# Antibody Fv design against a EutP/PduV family microcompartment system protein

The target, from Eubacteriales (residues below with no chain label): MEKQKRIVLIGKTKAGKTTLCQYINKEDLVYHKTQTVQVINDSLIDTPGEYLERVKMRGALNVISVDADLILFVQDATEKETMFPPAYAGSFAKPTIGVVTKCDLATKEQTERAAGFLKMAGAKKVFITSSVNGTGCEELLEYLGFSK

The starting Fv, with heavy (HC) and light (LC) chains each numbered sequentially: VH: DVQLQESGPSLVKPSQTLSLTCSVTGDSITTGIVSWIRKFPGNRLEYMGYVWGLGFRFYNPSLKSRISITRDTSKNQYYLDLNSVTTEDTATYYCANLFFNYWGQGTLVTVSA VL: DIVLTQSPATLSVTPGNSVSLSCRASQSVNDFLHWYQQKSHESPRLLIKFADERASGIPSRFSGSGSGTDFTLSINSVETEDFGMYFCQQFFTGPATFGGGTKLEIK

In silico complex, binder last:
């Protein structure tokens, strides 16, 4: 069955990856610090933020990506800096899109900057979202194939 | 608005280390990654590398044994060290932000005995 | 390393005329290609980002096109302030690299 995609989420600690996964699956928003790879609903692979943040752990992201059909780079709109180096998506042999989170807490300029970070990292399709108020989430779900 | 400014010596002797500083001021929105680029006599541009986040670095392989790029986040400064210079390292040195829409004014460094 | 070959090396033009500058990559860089203008004794000025997006504050007479290996910078109705050097830059893979430049000069 080629309809069920495996999607790996990569992003800094507290970027909203786990909350986004819970929103997509309509699960209770029970936060647990993610210290290992989590497979959610057989489709979503949530990764620890430390894997991106620590030089020694970045190789694990490449190994995890072998299991993915799609990679999501997740960036908090309120963050001043990015953890994604330029063209980072090229190190994965998989399609990559970007998701800006927490846009409800950010100015338009901050949101555009976050989208710019993801574009520089190689994510040509970028969704602007907020899990708190639902902004952009329906568009993202449709793109991912979850809304039917 | 973001401003970048290079500083350091304009003259360095062969075999010494060239050390430059990029100071970033202005709008706080675009911190995090600063690239170093140099322009040789004859208008050839070479990308040297960047430092990013907490210990991530990229160096052009052509320079890899000689180059070090570091960052002081408390001062919002970025440092370029180029070891064992020769006259072929004579160039104008620039720093630029992640998006390449802000560049420093450049500083000419001459390597001469 | 990805080699960017710019042509022509020099382009002489009368103000008011239009020109196109070429940048060819040795392998695909998708749309990860920027165009810069650099005048004597100045820093590079970003003109076009991601092959076809004008940077902030850049006049509409500048436009970019292409993807993959073949890229074009177009300047409609060249003005006297447009003379100088033009560089393309890829940042898709390996070290970022620059083309050798095209000098745009007054006829």
């Amino acid at each position: 069955m080629e309809k069920q995609k495996r999607i790996v989420l990569i992003g800094k600690t507290k970027a909203g990856k786990t909350t986004l996964c819970q929103y997509i699956n309509k699960e209770d928003l029970v936060y647990h610090k993610t210290q290992t790879v989590q497979v959610i609903n057989d489709s979503l692979i949530d990764t620890p933020g430390e894997y991106l943040e620590r030089v020694k752990m970045r190789g694990a992201l490449n190994v995890i990506s072998v299991d993915a059909d799609l990679i999501l780079f997740v960036q908090d709109a309120t963050e001043k800096e990015t953890m994604f180096p330029p063209a980072y998506a090229g190190s994965f042999a998989k399609p990559t899109i970007g998701v800006v989170t927490k846009c409800d807490l950010a100015t338009k300029e901050q949101t555009e900057r976050a989208a710019g970070f993801l574009k520089m990292a190689g994510a040509k399709k970028v969704f602007i979202t907020s899990s708190v108020n639902g902004t952009g989430c329906e568009e993202l779900l449709e793109y991912l194939g979850f809304s039917k | 608005d973001v401003q970048l400014q290079e500083s350091g010596p304009s003259l360095v002797k062969p075999s010494q280390t060239l050390s430059l500083t990029c100071s970033v001021t202005g709008d706080s929105i675009t911190t995090g990654i600063v690239s170093w680029i140099r322009k040789f006599p004859g208008n050839r541009l070479e990308y040297m590398g960047y430092v990013w986040g907490l210990g991530f670095r990229f160096y052009n392989p052509s320079l890899k044994s000689r180059i070090s790029i570091t960052r002081d986040t408390s001062k919002n400064q970025y440092y370029l060290d180029l070891n064992s210079v020769t006259t072929e390292d004579t160039a104008t040195y620039y720093c630029a932000n992640l998006f390449f829409n802000y560049w420093g004014q450049g500083t000419l460094v001459t390597v001469s005995a | 390393d990805i080699v960017l070959t710019q042509s022509p090396a020099t382009l002489s033009v009368t103000p008011g005329n239009s020109v196109s500058l070429s940048c060819r990559a040795s392998q695909s860089v998708n749309d990860f290609l920027h165009w810069y203008q650099q005048k004597s004794h100045e820093s590079p000025r970003l003109l076009i980002k991601f092959a076809d997006e004008r940077a902030s504050g850049i006049p509409s007479r500048f436009s970019g096109s292409g993807s993959g290996t073949d890229f074009t910078l177009s300047i409609n109705s060249v003005e006297t302030e447009d003379f100088g050097m033009y560089f393309c830059q890829q940042f898709f893979t390996g070290p970022a690299t620059f083309g050798g430049g095209t000098k745009l000069e007054i006829k």

However plausible, all structures and binding effects here are computed rather than measured.

## Candidate 1

The substitutions are HC V34W, W52S and F56N. HC Val34 has no steady contact. HC Trp52 packs against Arg58 and Thr82 through Pro85, hydrogen-bonding to the Thr82 backbone, while HC Phe56 touches Glu53 through Val55, Arg58 and Met83.

Flag on this set: possible large loss of predicted affinity. No reliable pose emerges, perhaps because two neighboring aromatics go at once or the added tryptophan fits poorly. The starting design remains the baseline.

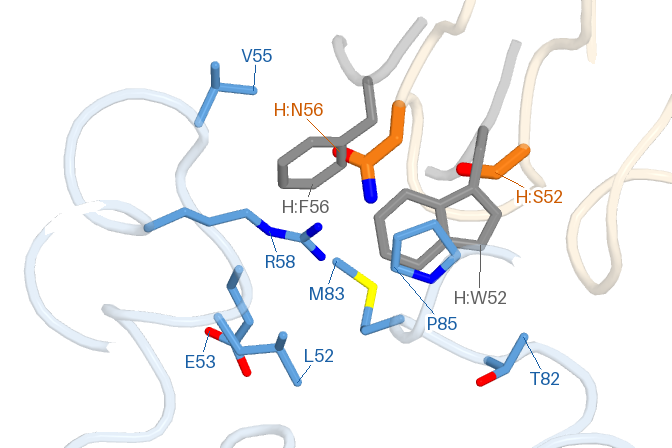
HC F56N and W52S overlaid on the earlier pose near Arg58 and Met83, with old side chains gray, new ones orange and target residues blue. Dashes in these pictures mark polar contacts in a single prediction; the text counts only contacts that most of the models share.

## Candidate 2

This candidate carries HC I29D, HC T31P and LC D31P. HC Ile29 makes no steady contact, HC Thr31 grazes Lys80 and Glu81, and LC Asp31 forms a salt bridge with Lys124.

Think of these as a predicted upgrade to binding; they enter the baseline. HC Asp29 brushes Arg113 and Phe117, HC Pro31 grazes Glu81, and LC Pro31 rests against Lys124. LC Phe91 shifts from Met120 to Pro86 and Ala87, and HC Trp52 loses its hydrogen bond. An acid near Arg113 and stiffer loops may both help.

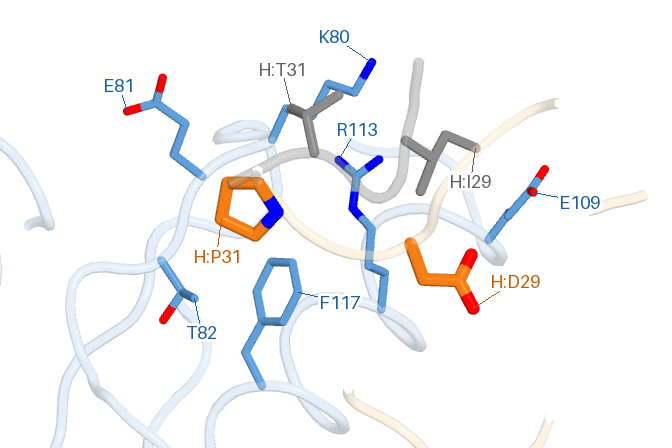
HC T31P and I29D beside Glu81, Arg113 and Phe117.

## Candidate 3

HC I33R replaces a residue lying against Pro86. LC F92Y and T93D alter light contacts with Gly90 and, for LC Phe92, Ala87.

The modelled interaction with this variant suffers badly, and the baseline stands. No dependable pose is found. Burying a charge against the nonpolar Pro86 ring is one plausible cause.

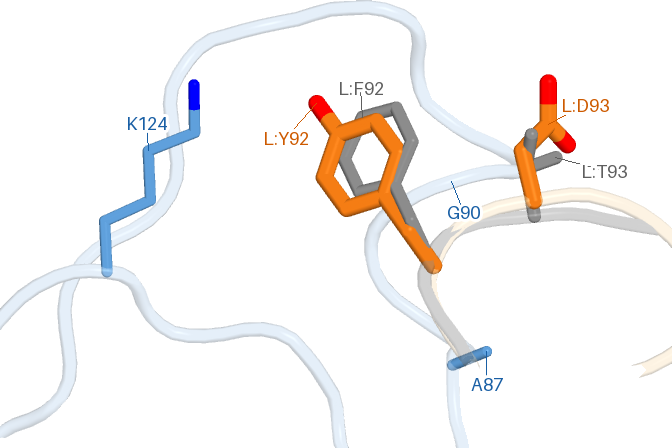
LC F92Y and T93D overlaid on the earlier pose near Ala87 and Gly90.

## Candidate 4

HC Y50R, HC F100N and LC F32N replace aromatics. HC Tyr50 covers Pro85 and Pro86, HC Phe100 meets Met120, and LC Phe32 lies along Gly122 through Lys124.

Flag on this trio: possible steep drop in computed affinity, so it is discarded. The model cannot place it confidently. Polar side chains probably substitute poorly for rings on proline and methionine.

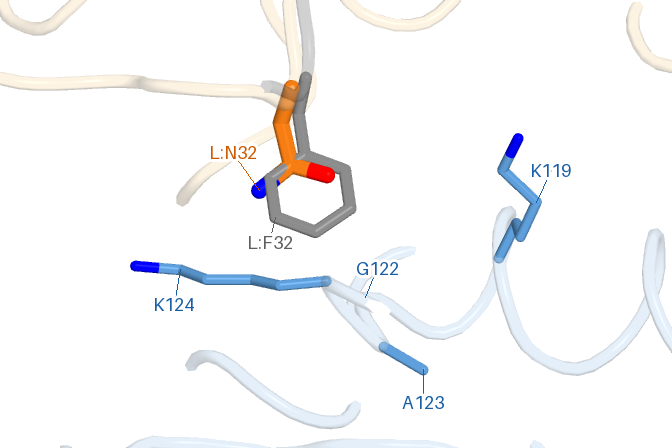
LC F32N overlaid on the earlier pose beside Gly122, Ala123 and Lys124.

## Candidate 5

Here the substitutions are HC T30F, HC F100K and LC T93Y. HC Thr30 grazes Phe117, HC Phe100 packs against Met120, and LC Thr93 brushes Gly90.

Think of this as a major downgrade to predicted binding, leaving the baseline unchanged. The pose is unresolved. Lysine may suit Met120 poorly, or the added rings may crowd the interface.

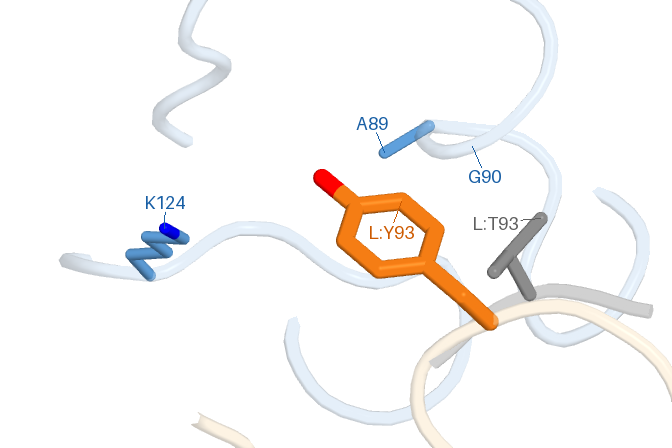
LC T93Y near Ala89, Gly90 and Lys124.

## Candidate 6

This candidate combines HC F99L, LC F32Y and LC F50L. HC Phe99 touches Gly116, Phe117 and Met120; LC Phe32 touches Gly122 through Lys124; LC Phe50 touches Lys119 and Met120.

The interaction is predicted to suffer greatly, and nothing is kept. No trustworthy pose results. Leucine preserves hydrophobicity, so the helix bearing Met120 may also need the breadth of aromatic rings.

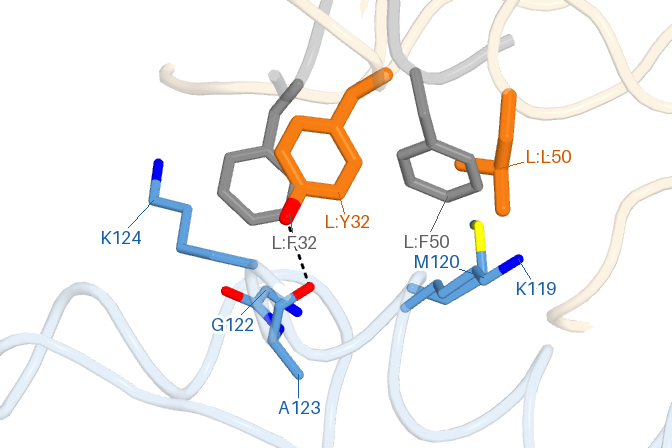
LC F32Y and F50L near Lys119, Met120 and Gly122.

## Candidate 7

The substitutions are HC F100D, LC F50L and LC F91Y. HC Phe100 and LC Phe50 both meet Met120, the latter also Lys119, while LC Phe91 rests on Pro86 and Ala87.

Flag on this combination: possible large loss of modelled affinity. It yields no secure pose and is dropped. Stripping rings from around Met120 while adding a charge is a likely explanation.

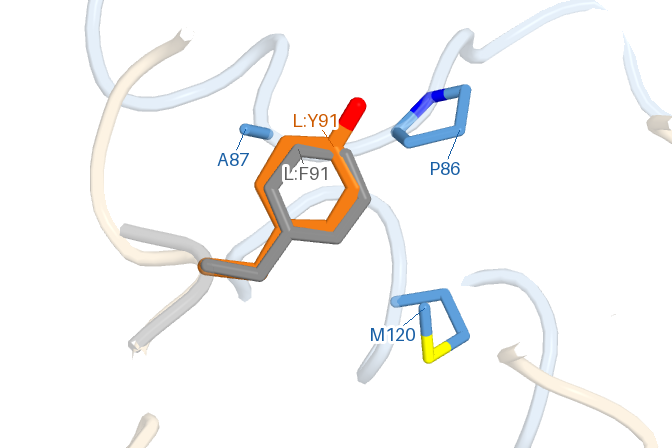
LC F91Y overlaid on the earlier pose near Pro86, Ala87 and Met120.

## Candidate 8

Next come HC G32N, HC W52F and LC F32L. HC Gly32 has no steady contact, HC Trp52 covers Thr82 through Pro85, and LC Phe32 covers Gly122 through Lys124.

Think of this set as an expected upgrade to binding; it becomes the baseline. HC Phe52 covers the same stretch, HC Asn32 grazes Glu81 and Thr82, and LC Leu32 brushes Lys119 and Gly122. HC Leu54 gains Glu53 and a backbone hydrogen bond to Arg58, and HC Phe56 reaches Tyr88, although LC Phe91 leaves Pro86 and Ala87. The smaller ring may let CDR-H2 settle differently.

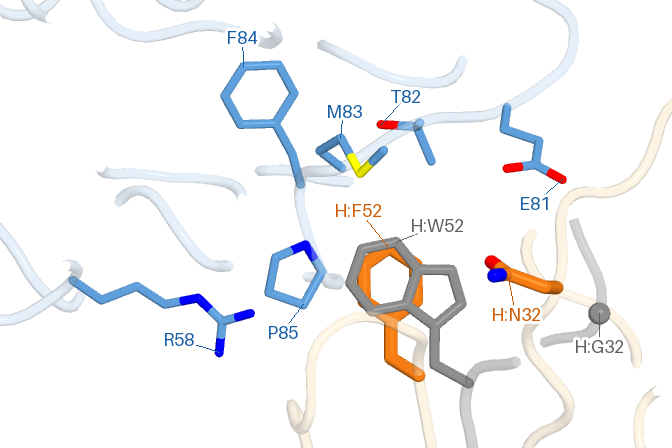
HC W52F and G32N along Glu81 through Pro85.

## Candidate 9

The substitutions are HC D29S, HC F56Y and LC L32R. HC Asp29 now forms a salt bridge with Arg113, HC Phe56 touches Arg58, Pro85 and Tyr88, and LC Leu32 skims Lys119 and Gly122.

The computed interaction suffers, so the baseline holds. HC Ser29 only grazes Lys80 and Arg113, HC Tyr56 retains just Pro85, and HC Leu54 loses its hydrogen bond. LC Arg32 bonds to the Gly122 backbone, apparently too little to offset losses such as the salt bridge.

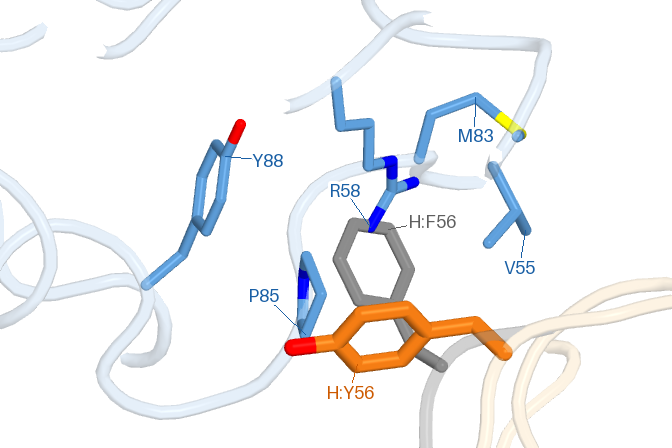
HC F56Y near Arg58, Pro85 and Tyr88.

## Candidate 10

This candidate carries HC F52S, F56N and F99D. HC Phe52 lines Thr82 through Pro85; HC Phe56 meets Arg58, Pro85 and Tyr88; HC Phe99 meets Gly116, Phe117 and Met120.

Flag on these: possible severe loss of predicted affinity. They give no reliable pose and are set aside. Aspartate against the nonpolar helix face is suspect, as is removing both CDR-H2 rings together.

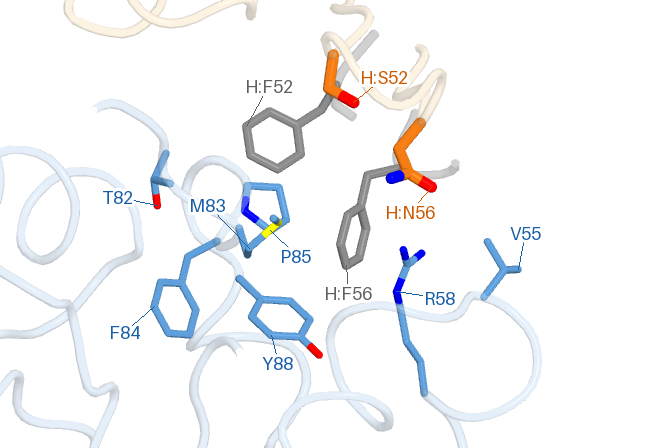
HC F56N and F52S overlaid on the earlier pose near Arg58, Met83 and Pro85.

## Candidate 11

HC I33Y, HC F56Y and LC A96L come together. HC Ile33 touches Pro86, HC Phe56 touches Arg58, Pro85 and Tyr88, and LC Ala96 has no steady partner.

Think of them as roughly neutral for predicted binding; the baseline stays. HC Tyr33 keeps Pro86, HC Tyr56 hydrogen-bonds to the backbone of Leu52 through Val55, and LC Leu96 grazes Pro86 and Ala87. HC Leu54 loses Glu53, Arg58 and Met83, possibly cancelling those gains.

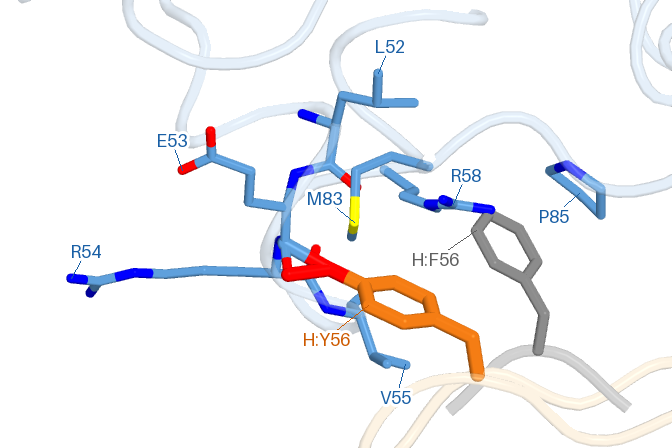
HC F56Y beside Leu52 through Val55 and Arg58.

## Candidate 12

The substitutions are HC G53N, LC F92K and LC A96L. Only LC Phe92 has a steady contact beforehand, with Lys124.

The modelled interaction benefits, making this the new baseline. HC Asn53 brushes Arg58 and Glu81, LC Lys92 brushes Ala87 and Gly90, and LC Leu96 grazes Ala87. LC Pro31 packs against Lys124. These mostly light contacts do not clearly explain the gain.

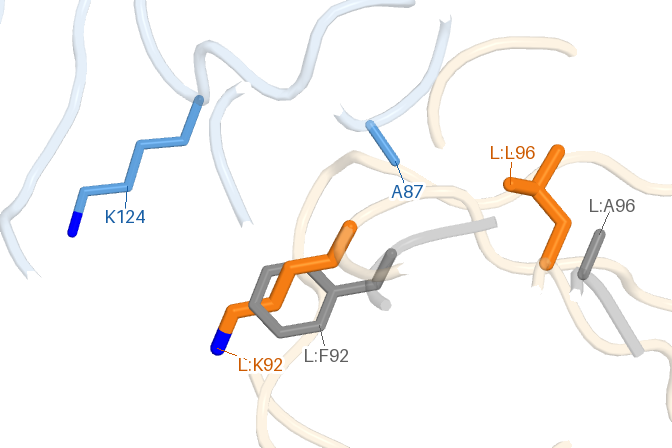
LC F92K and A96L near Ala87 and Lys124.

## Candidate 13

HC I33V, Y50F and F99V each trim a side chain. HC Ile33 touches Pro86, HC Tyr50 covers Pro85 and Pro86, and HC Phe99 spans Arg113, Gly116, Phe117 and Met120.

Flag on this set: possible large loss of computed affinity, so none is kept. HC Phe50 retains both prolines, but HC Val33 loses steady contact and HC Val99 reaches only Met120. The valines are probably too short, and HC Leu54 also loses its Arg58 bond.

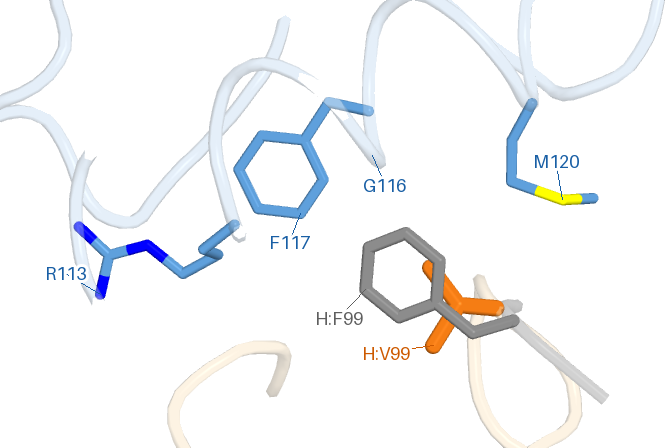
HC F99V facing Arg113, Gly116, Phe117 and Met120.

## Candidate 14

This candidate has HC F52Q, F56M and L98W. HC Phe52 lines Thr82 through Pro85; HC Phe56 meets Leu52, Arg58, Pro85 and Tyr88; HC Leu98 meets Pro86, Phe117 and Met120.

Think of it as a steep downgrade to predicted binding; the baseline is retained. HC Gln52 trades packing for a hydrogen bond to the Thr82 backbone, and HC Met56 touches Arg58, Met83 and Pro85. HC Trp98 gains Thr82 and Pro85 but leaves Met120. Its bulk may displace neighbors, since HC Ile33 loses Pro86.

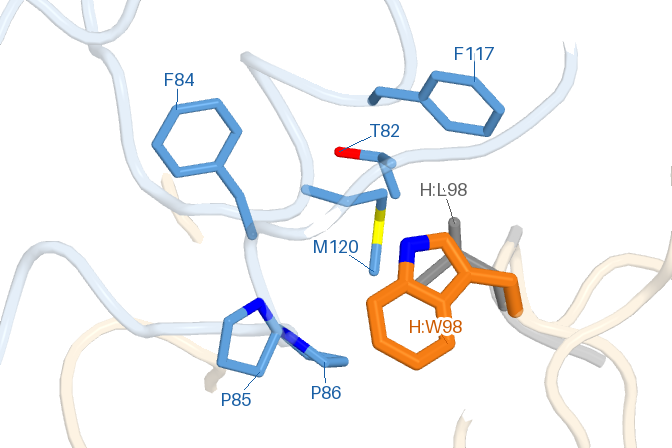
HC L98W among Thr82, Pro85, Pro86, Phe117 and Met120.

## Candidate 15

The substitutions are HC D29E, LC P31I and LC F50L. HC Asp29 pairs with Arg113, LC Pro31 rests on Lys124, and LC Phe50 meets Lys119 and Met120.

The interaction is expected to suffer, and the variant is dropped. HC Glu29 preserves the salt bridge, but LC Ile31 only grazes Lys124 and LC Leu50 loses Met120. Thinner LC packing may be responsible, though CDR-H2 contacts also shift.

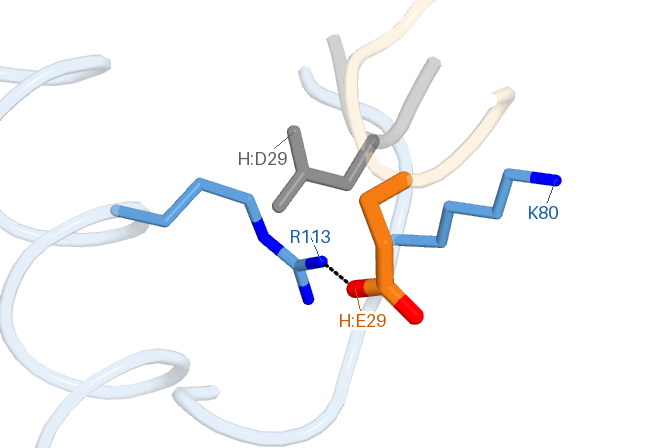
HC D29E near Lys80 and Arg113.

## Candidate 16

Here HC F56D and L98I join LC G94S. HC Phe56 touches Leu52, Arg58, Pro85 and Tyr88; HC Leu98 touches Pro86, Phe117 and Met120; LC Gly94 grazes Ala87.

Flag on this trio: possible no-op for predicted affinity, leaving the baseline in place. HC Asp56 meets Val55 and forms a salt bridge with Arg58, perhaps compensating for the ring. HC Ile98 makes only light contacts, and LC Ser94 brushes Pro86 and Ala87.

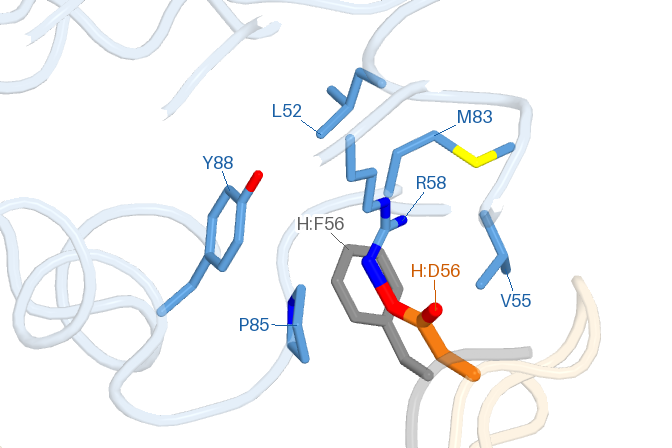
HC F56D near Val55 and Arg58.

## Candidate 17

The substitutions are HC F52S, LC P31D and LC F91L. The old residues pack against Thr82 through Pro85, Lys124 and Met120, respectively.

Think of these as about neutral for modelled binding; they are not adopted. HC Ser52 has no steady contact, LC Leu91 keeps Met120, and LC Asp31 takes over the Lys119 salt bridge from LC Glu53. The contacts do not explain why losing the HC ring is tolerated.

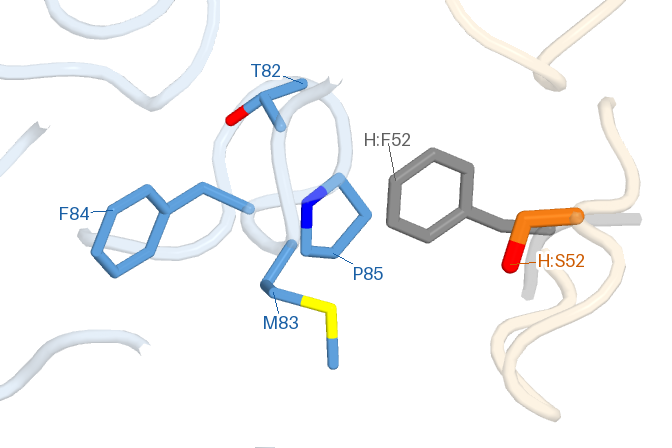
HC F52S beside Thr82 through Pro85.

## What the predictions favor

The best design is candidate 12, which also carries the substitutions of candidates 2 and 8. It has a confidently modelled interface and is predicted to bind far better than the start.

Its sequence: VH: DVQLQESGPSLVKPSQTLSLTCSVTGDSDTPNIVSWIRKFPGNRLEYMGYVFNLGFRFYNPSLKSRISITRDTSKNQYYLDLNSVTTEDTATYYCANLFFNYWGQGTLVTVSA VL: DIVLTQSPATLSVTPGNSVSLSCRASQSVNPLLHWYQQKSHESPRLLIKFADERASGIPSRFSGSGSGTDFTLSINSVETEDFGMYFCQQFKTGPLTFGGGTKLEIK

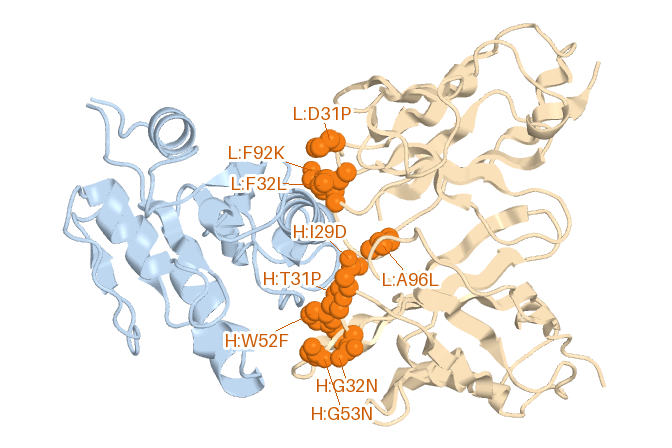
The final complex, with the target pale blue, the binder pale orange and side chains that differ from the start as orange spheres.

Substitutions always came in groups, so individual preferences are inferred. The predictions favor a hydrophobic core over Pro85, Pro86, Phe117 and Met120: aromatics at HC 50, 99 and 100 and LC 50, a medium aliphatic residue at HC 98, and isoleucine or tyrosine at HC 33. At the rim, they favor an acid at HC 29 for Arg113, proline at position 31 of both chains, and an acid near Lys119, such as LC Glu53.

HC Phe52 and Phe56 add packing around Thr82 through Pro85 and Arg58. Either can turn polar in a neutral variant, but every candidate losing both rings fares far worse. The predictions also argue against putting charges in the core, shrinking its rings, or crowding HC 98.